# Fitting a nanobody to the quinol monooxygenase YgiN

Let us begin with a proline. It sat in a helix of our target, the quinol monooxygenase YgiN from Microbacterium, and the starting nanobody gathered several side chains around its ring. Every structure and binding verdict that follows was computed, and none was measured.

Here is the target: MIRTILTFDVPLDRIDSILDAYEREDILQRSMDEAGGVAADISVATDGSGRVLVTALWPDEAAYQRWVDNPFRAESNGRLGELMNGVVGVGQTFRVMSGAEG

And here is the starting nanobody: QVQLVESGGGLVQAGGSLRLSCAASGFTDGIRIMAWYRQAPGKEREWVAAISRSTGDTRYADSVKGRFTISRDNAKNTVYLQMNSLKPEDTAVYYCNVLYEPRPGDGVNYWGQGTQVTVSA

Folding the sequences together gives this model.
């Protein structure tokens, strides 16, 4: 299992619009369906900073690479791409070693 | 330094064809997806077609399937849109888009200035 994380800092006045774009375009679910991902979520930092966290879980690196190269990203990224203008993300990839359910 | 230059727009009668080109320059490795969008007057910009730079896989909006073909030439960092069987409702400014992601998760969209396509009845 591979976990990917993306963090980015967005202007506070654009956060709600960015979250709405993710929801309206069903970006998280479609990315999982298109590339064979397991789960994904988007979160906002509780400190009011405007930091956003997007995480995803993939069965292997090949599934993540299918997302990276997937032209669906353009289809889903029209309005989101405009909202994200000037926003730089930092991505990281981890191998999952253990987990638990609550 | 990065630049997207569209060309190939113009005036054409319904049923005609046009081929759009978009040359991308100044990019290092990291172009993931190349795409075309369009915007008609008074409407929101809409996605038209996309192609993966690495795999060549394509996707099309339903309104253009069977009529438009996206292709790319990786050696020239150029994306093309062949538009056949054009209709008046295809009239719009067409924008080239590049999703540039040199590092995982560090994706940025770049846009061209647009090229006008006008389809007369």
């Amino acid at each position: 299992m591979i976990r990917t994380i993306l963090t980015f800092d967005v202007p506070l006045d654009r956060i709600d619009s960015i979250l709405d774009a993710y929801e309206r375009e069903d970006i998280l679910q479609r990315s999982m369906d298109e590339a064979g991902g397991v789960a994904a979520d988007i979160s906002v930092a509780t400190d009011g900073s405007g930091r956003v966290l997007v995480t995803a879980l993939w069965p292997d690196e090949a599934a993540y690479q299918r997302w990276v190269d997937n032209p669906f990203r353009a289809e889903s990224n029209g309005r989101l791409g405009e909202l994200m203008n000037g926003v730089v993300g930092v991505g990281q990839t981890f191998r999952v070693m253990s987990g638990a359910e609550g | 330094q990065v630049q997207l230059v569209e060309s190939g727009g113009g005036l054409v009668q319904a049923g005609g064809s046009l081929r759009l080109s978009c040359a991308a320059s100044g990019f290092t490795d990291g172009i993931r997806i190349m795409a075309w969008y369009r915007q008609a007057p008074g409407k929101e910009r809409e996605w038209v077609a996309a192609i993966s730079r690495s795999t060549g896989d394509t996707r099309y909006a339903d309104s253009v399937k069977g009529r438009f073909t996206i292709s790319r030439d990786n050696a020239k960092n150029t994306v093309y849109l062949q538009m056949n069987s054009l209709k008046p409702e295809d009239t719009a400014v067409y924008y080239c888009n590049v999703l540039y992601e040199p590092r995982p998760g560090d994706g940025v969209n770049y846009w061209g200035q647009g090229t006008q396509v006008t389809v007369s009845a």

We number each chain sequentially, without an antibody scheme. The proline was the target's Pro71, and the binder's CDR1 and CDR2 covered it and nearby Asp69. The framework lay along the target's Ala74 to Glu82, while CDR3 reached past Arg73 to a strand around Gly91. Each variant was built on the best design so far, which we will call the parent.

## A35G/G105K

The binder's Ala35, in CDR1, only grazed the target's Ala74, and Gly105, in CDR3, brushed Tyr64 and the strand. With A35G/G105K introduced, predicted affinity fell. Lys105 made a backbone hydrogen bond to the target's Gly91, but the binder's Pro104 lost its own, and Gly35 held no steady contact. Trading one bond for another apparently gained nothing, and the parent stayed.

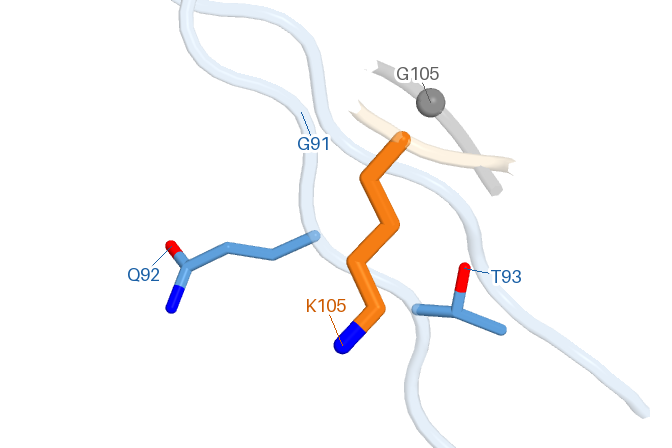
G105K near the target's Gly91 and Gln92, with the old binder laid onto the new pose; old side chains are gray, new ones orange and target residues blue. Each close-up shows one of several predicted models, with close polar atoms joined by dashes; the discussion ignores those that don't recur across predictions.

## R32N/I33L/I51V/P104H

The binder's Arg32 skimmed the target's Val68, Asp69 and Arg73, and Ile33 packed against Asp69 through Pro71. Ile51 grazed Pro71, and Pro104 bonded to Gly91. Relative to the parent, these changes made the modelled interaction neither stronger nor weaker. Asn32 hydrogen-bonded to Asp69 and Leu33 also reached Arg73, but Val51 and His104 made no lasting contact, and the binder's Glu101 lost its salt bridge to Arg73. Gains and losses may have cancelled, and we kept the parent.

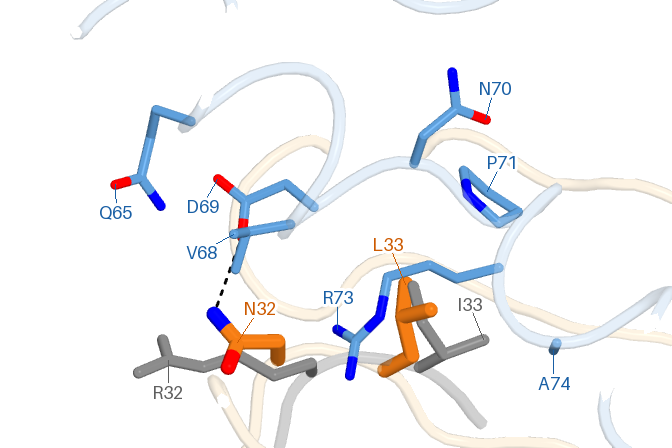
I33L and R32N beside the target's Val68, Asp69, Pro71 and Arg73.

## S52Y/D57N

In CDR2, Ser52 hydrogen-bonded to the backbone of the target's Asp69, and Asp57 rested on Pro71. Per the model, S52Y/D57N probably impaired recognition severely, and it was dropped. No reliable pose emerged, so we can only guess that tyrosine was too large for a serine's place against the backbone.

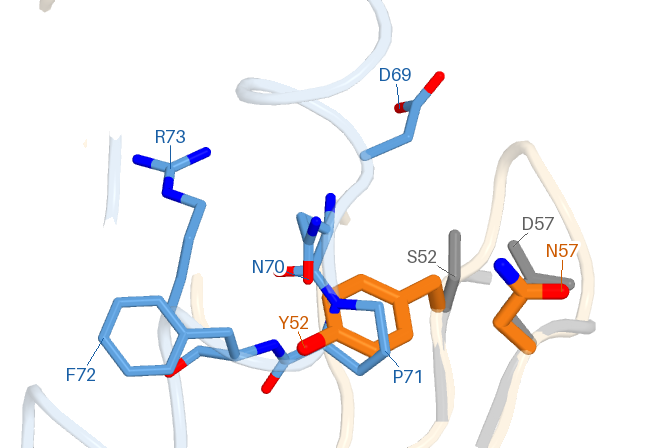
S52Y/D57N laid onto the parent's pose, near the target's Asp69 and Pro71.

## I33V/P104A

Recall that the binder's Ile33 spanned the target's Asp69 through Pro71, and Pro104 bonded to Gly91. With I33V/P104A introduced, computed affinity held steady. Val33 kept only Pro71, though the binder's Arg32 gained a salt bridge to Asp69, perhaps compensating. Ala104 preserved the backbone bond, which evidently needed no proline ring. The parent remained.

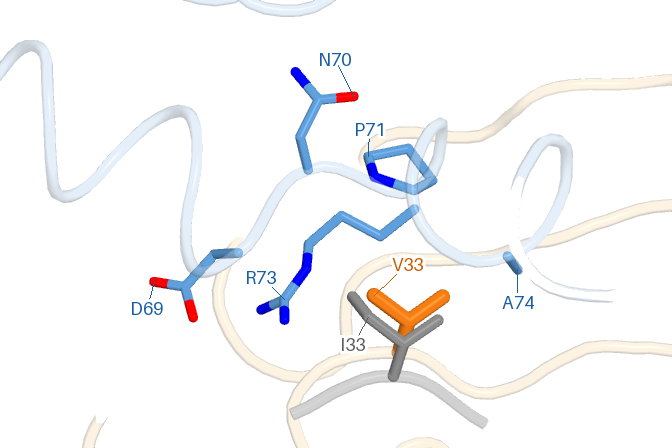
I33V facing the target's Asp69, Asn70 and Pro71.

## I33R/L99H/D106R/N109Y

Here the Ile33 change came with others in CDR3, where Leu99 packed against the target's Arg73, Asp106 brushed Val88 and Gly89, and Asn109 hydrogen-bonded to Asn77. The predicted interaction became far weaker than the parent's, and the variant was discarded. The model could not place it with confidence. Added positive charge near Arg73 was one possible cause among several.

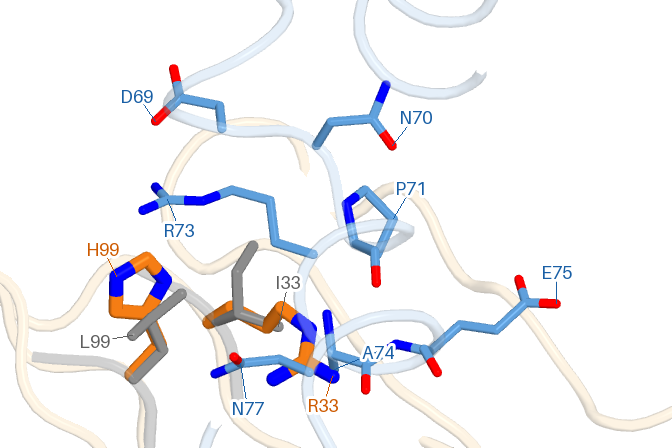
I33R and L99H laid onto the parent's pose, near the target's Pro71 and Arg73.

## R32I/S52W/L99R/D106S

The binder's Ser52 held the backbone of the target's Asp69 and Leu99 leaned on Arg73, while Arg32 and Asp106 made only glancing contacts. The model suggested badly impaired recognition, so the parent stood. The pose was uncertain, but tryptophan could have crowded position 52, and Arg99 could have repelled the target's arginine.

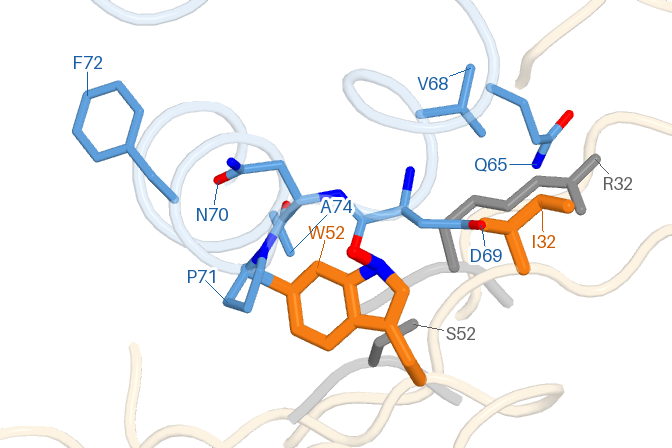
S52W and R32I near the target's Val68, Asp69 and Pro71.

## R32Y/R59F

The binder's Arg32 lay lightly against the target's Asp69. Arg59, in CDR2, formed salt bridges with Glu34 and Glu75 and packed on Pro71 and Phe72, although the like-charged Arg30 was close. With R32Y/R59F, predicted affinity fell sharply, and neither change was kept. No trustworthy pose remained. Phenylalanine cannot pair with glutamates, which may explain part of the loss.

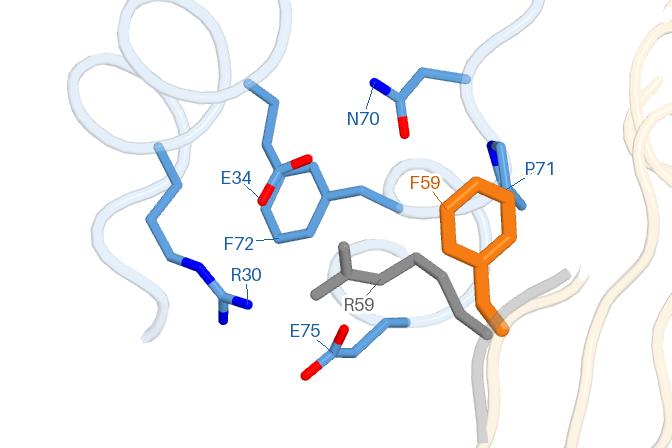
R59F laid onto the parent's pose, among the target's Arg30, Glu34, Phe72 and Glu75.

## A35L/T55D

The binder's Ala35 just reached the target's Ala74, and Thr55, in CDR2, just reached Asp69. This pair made the computed interaction much weaker and was set aside. With no dependable pose, two explanations stayed open: leucine may have lacked room, or Asp55 may have repelled Asp69.

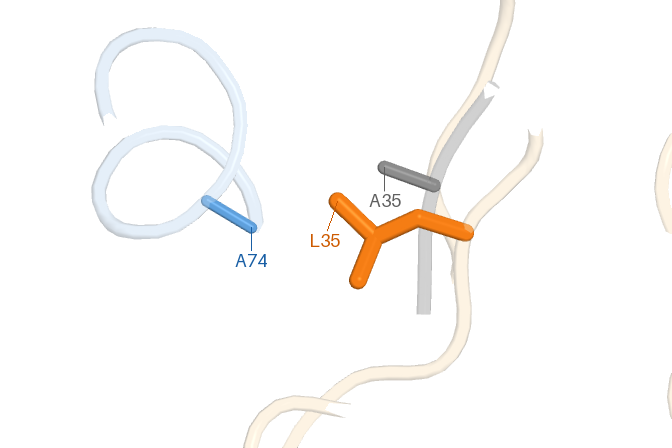
A35L opposite the target's Ala74.

## R59I/L99W

Now we return to the binder's Arg59, bridging the target's Glu34 and Glu75, and Leu99, resting on Arg73. Per the model, R59I/L99W probably impaired recognition, leaving the parent in place. Ile59 still packed on Pro71 and Phe72, and Trp99 extended to Asn77, but the salt bridges vanished, as did Pro104's bond to Gly91. Extra packing seemingly could not replace those polar contacts.

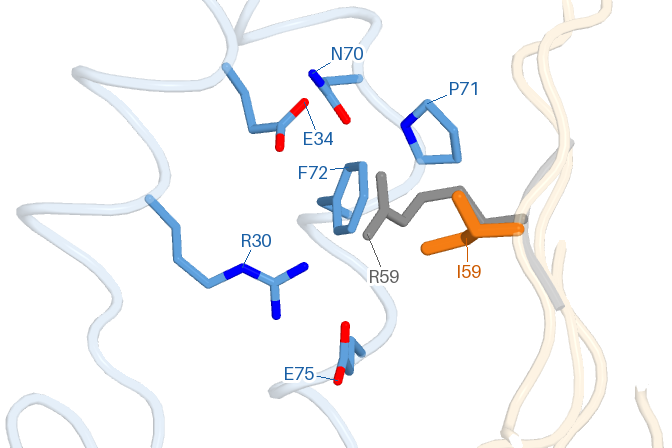
R59I near the target's Glu34, Pro71, Phe72 and Glu75.

## S54N/D106H

In CDR2, Ser54 hydrogen-bonded to the target's Asp69, and in CDR3, Asp106 skimmed Val88 and Gly89. With S54N/D106H introduced, predicted affinity rose, and this variant became the parent. Asn54 kept the hydrogen bond and added packing against Asp69, and the binder's Arg32 settled on Val68. His106 only grazed the strand, and Pro104 lost its bond to Gly91. The contacts pointed toward a snugger fit around Asp69, though neither change was tested alone.

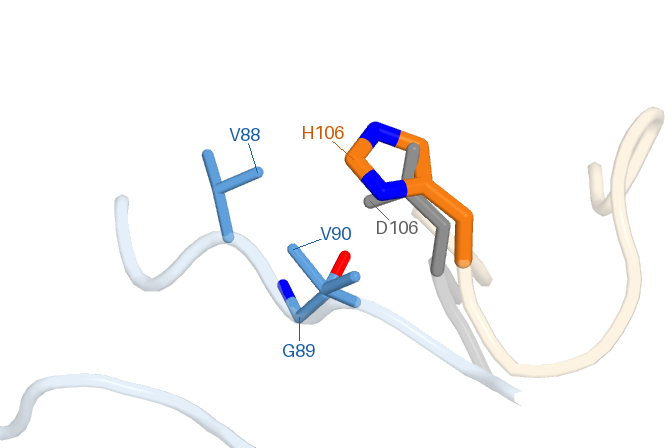
D106H beside the target's Val88, Gly89 and Val90.

## R53Y/G56S/H106D/G107T

The binder's Arg53, Gly56 and Gly107 had no steady contacts, and His106 brushed the target's Gly89 and Val90. Relative to the parent, these changes strengthened the modelled interaction, and all were carried forward. Tyr53 and Ser56 still made no steady contact. The restored Asp106, however, now hydrogen-bonded to the backbone of Gly91, and Thr107 paired backbone to backbone with Gly89. Threonine suits extended chains, so it may have helped CDR3 align with the target's strand.

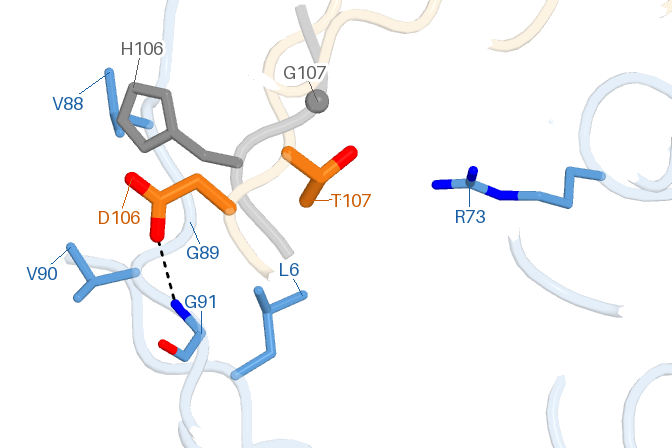
H106D and G107T along the target's Val88 to Gly91, with Leu6 and Arg73.

## L99F/D106N

The binder's Leu99 still lay on the target's Arg73, and Asp106 now held the backbone of Gly91. The model indicated that L99F/D106N probably weakened recognition, and it was not adopted. Asn106 kept the bond. Phe99 spread onto Ala74 and Asn77, while Asn77 exchanged its hydrogen bond with the binder's Asn109 for one with Tyr37. These contacts did not clearly explain the decline.

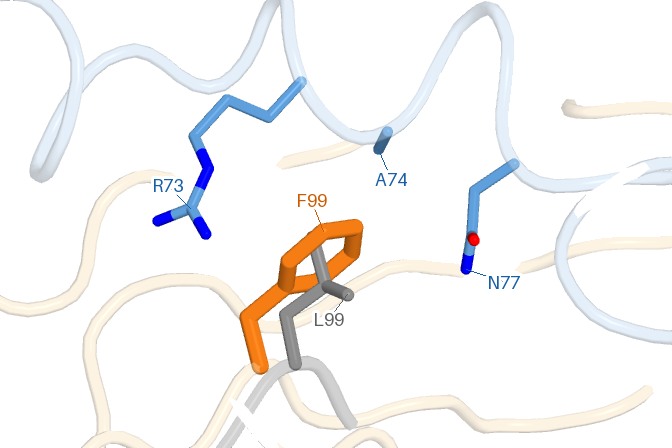
L99F against the target's Arg73, Ala74 and Asn77.

## D57A/G105N

The binder's Asp57 packed on the target's Pro71, and Gly105 grazed Leu6, Tyr64 and Gly91. With D57A/G105N, computed affinity rose, giving us a new parent. Ala57 kept the proline contact, which apparently needed no charge. Asn105 hydrogen-bonded to Tyr64 and packed on Gly91. Further along CDR3, Val108 gained contact with the target's Val87, and Asn109 left Asn77 for the backbone of Gly81. The whole loop seemed better seated.

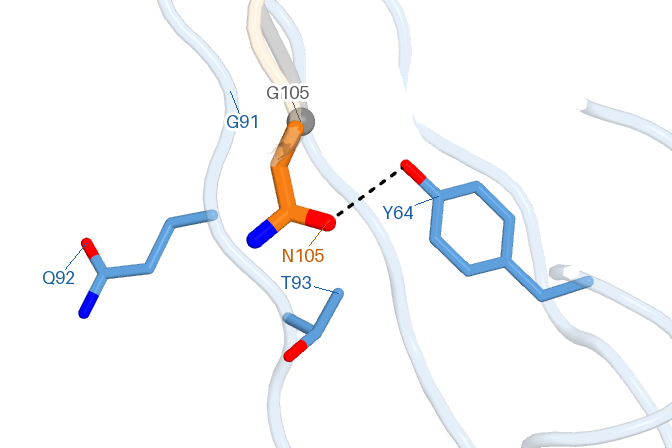
G105N near the target's Tyr64 and Gly91.

## L99I/D106S

In this parent, Leu99 touched the target's Arg73, while Asp106 packed on Val88 and bonded to Gly91. L99I/D106S made the predicted interaction far weaker and was rejected. Ile99 still met Arg73, but Ser106 barely reached the target. The binder's Asn105 lost its bond to Tyr64, and Thr107 lost its hold on Leu6 and Arg73. Serine may have been too short to anchor the loop, though isoleucine could have contributed.

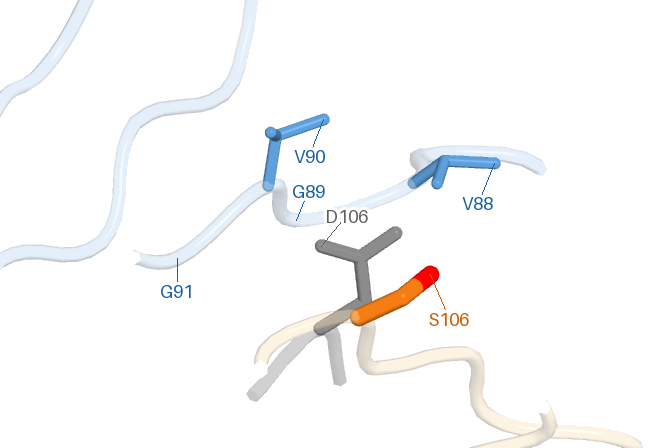
D106S alongside the target's Val88, Gly89 and Gly91.

## I33V/L99I/N105I/N109E

The binder's Ile33 covered the target's Asp69 through Pro71, and Leu99 met Arg73. Asn105 bonded to Tyr64, and Asn109 to the backbones of Gly81, Met84 and Gly86. Per the model, recognition probably suffered greatly, so the parent stayed. Val33 touched only Pro71, and Ile99 added Ala74. Ile105 packed along the strand without the Tyr64 bond, and Glu109 kept only the backbone link to Gly86. Neither side chain can donate hydrogen bonds as asparagine does, which plausibly mattered.

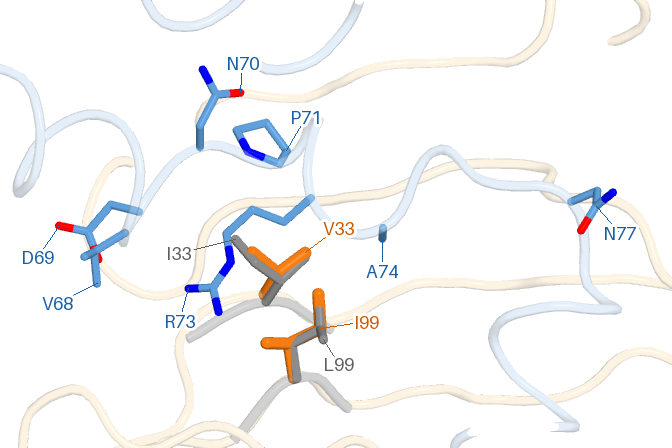
I33V and L99I near the target's Pro71, Arg73 and Ala74.

## L99R/D106Y

Again we take the binder's Leu99, on the target's Arg73, and Asp106, on Val88 and Gly91. With L99R/D106Y introduced, predicted affinity fell steeply, and the parent was retained. Arg99 put positive charge beside Arg73, and Tyr106 kept Val88 but lost the Gly91 bond. The bonds from Asn105 to Tyr64 and Thr107 to Arg73 also disappeared. Repulsion and a loosened loop were both likely contributors.

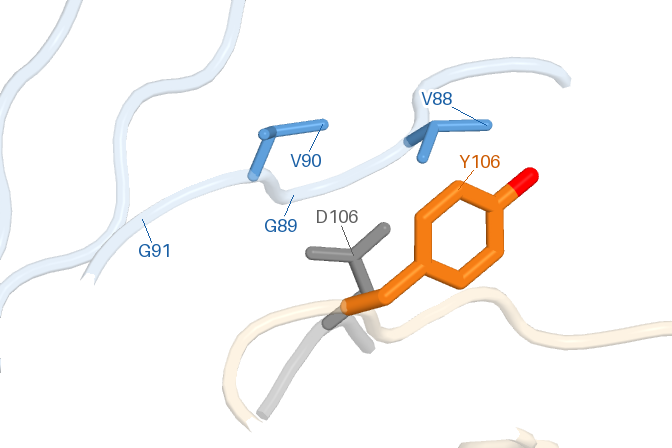
D106Y by the target's Val88 and Gly91.

## S52A/R103T

The binder's Ser52 bonded to the backbone of the target's Asp69, and Arg103, in CDR3, grazed Val90. Relative to the parent, S52A/R103T made the modelled interaction much weaker, and it was dropped. Ala52 only skimmed Asp69 and Pro71, and Thr103 made no steady contact. The binder's Asn54 lost its packing on Asp69, and Asn105 its bond to Tyr64. Since alanine could hardly crowd the site, the missing hydroxyl was a reasonable suspect.

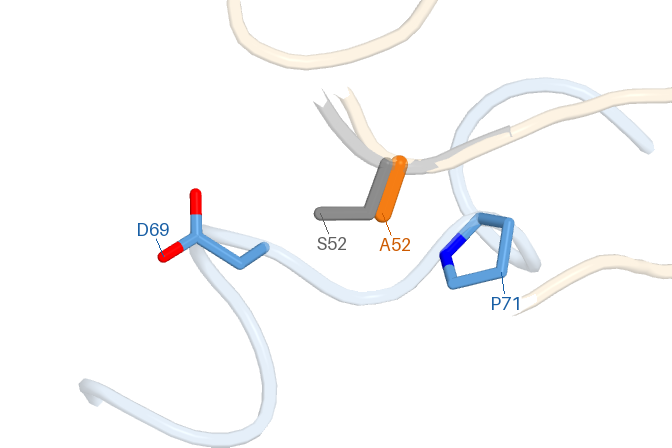
S52A next to the target's Asp69 and Pro71.

## What this target wants

The best design came from the D57A/G105N step and differed from the start by R53Y/S54N/G56S/D57A/G105N/G107T. Its interface was confidently modelled, and its predicted binding was far better than the starting nanobody's.

Here is its sequence: QVQLVESGGGLVQAGGSLRLSCAASGFTDGIRIMAWYRQAPGKEREWVAAISYNTSATRYADSVKGRFTISRDNAKNTVYLQMNSLKPEDTAVYYCNVLYEPRPNDTVNYWGQGTQVTVSA

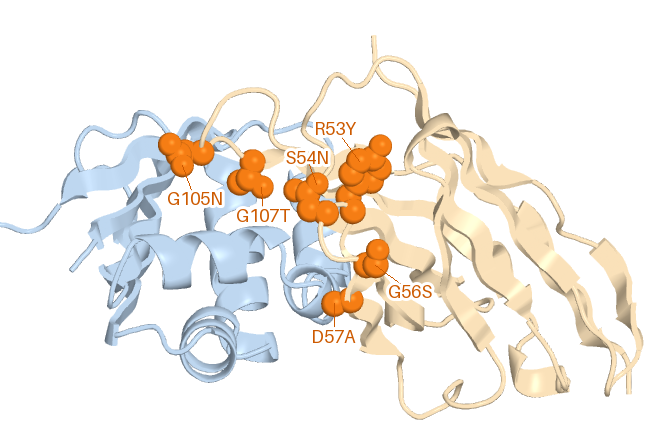
The final complex, with the target pale blue, the binder pale orange and side chains differing from the start as orange spheres.

Since changes always came in groups, our lessons about single positions are inferences. Around the target's Pro71, the predictions favored compact nonpolar packing from the binder's Ile33, Ala50 and Ala57. They favored hydrogen bonds to Asp69 from a small Ser52 and from Asn54, and a positive Arg59 to bridge Glu34 and Glu75. The framework's Tyr37, Trp47 and Trp111, never varied, lined the target from Ala74 to Asn85.

In CDR3, the predictions favored Leu99 against the target's Arg73, followed by a largely polar stretch. Asn105 bonded to Tyr64, Asp106 to Gly91 and Thr107 to Gly89 and Arg73, while Val108 packed on Gly86 through Val88 and Asn109 bonded to backbone at Gly81, Met84 and Gly86.

What should we avoid? Every variant that replaced the binder's Ala35, Ser52, Arg59 or Leu99 fared worse in the model, as did those that gave up the established hydrogen bonds at 105, 106 or 109. The predictions favored keeping those polar contacts over adding bulk, and keeping positive charge at position 99 away from the target's Arg73.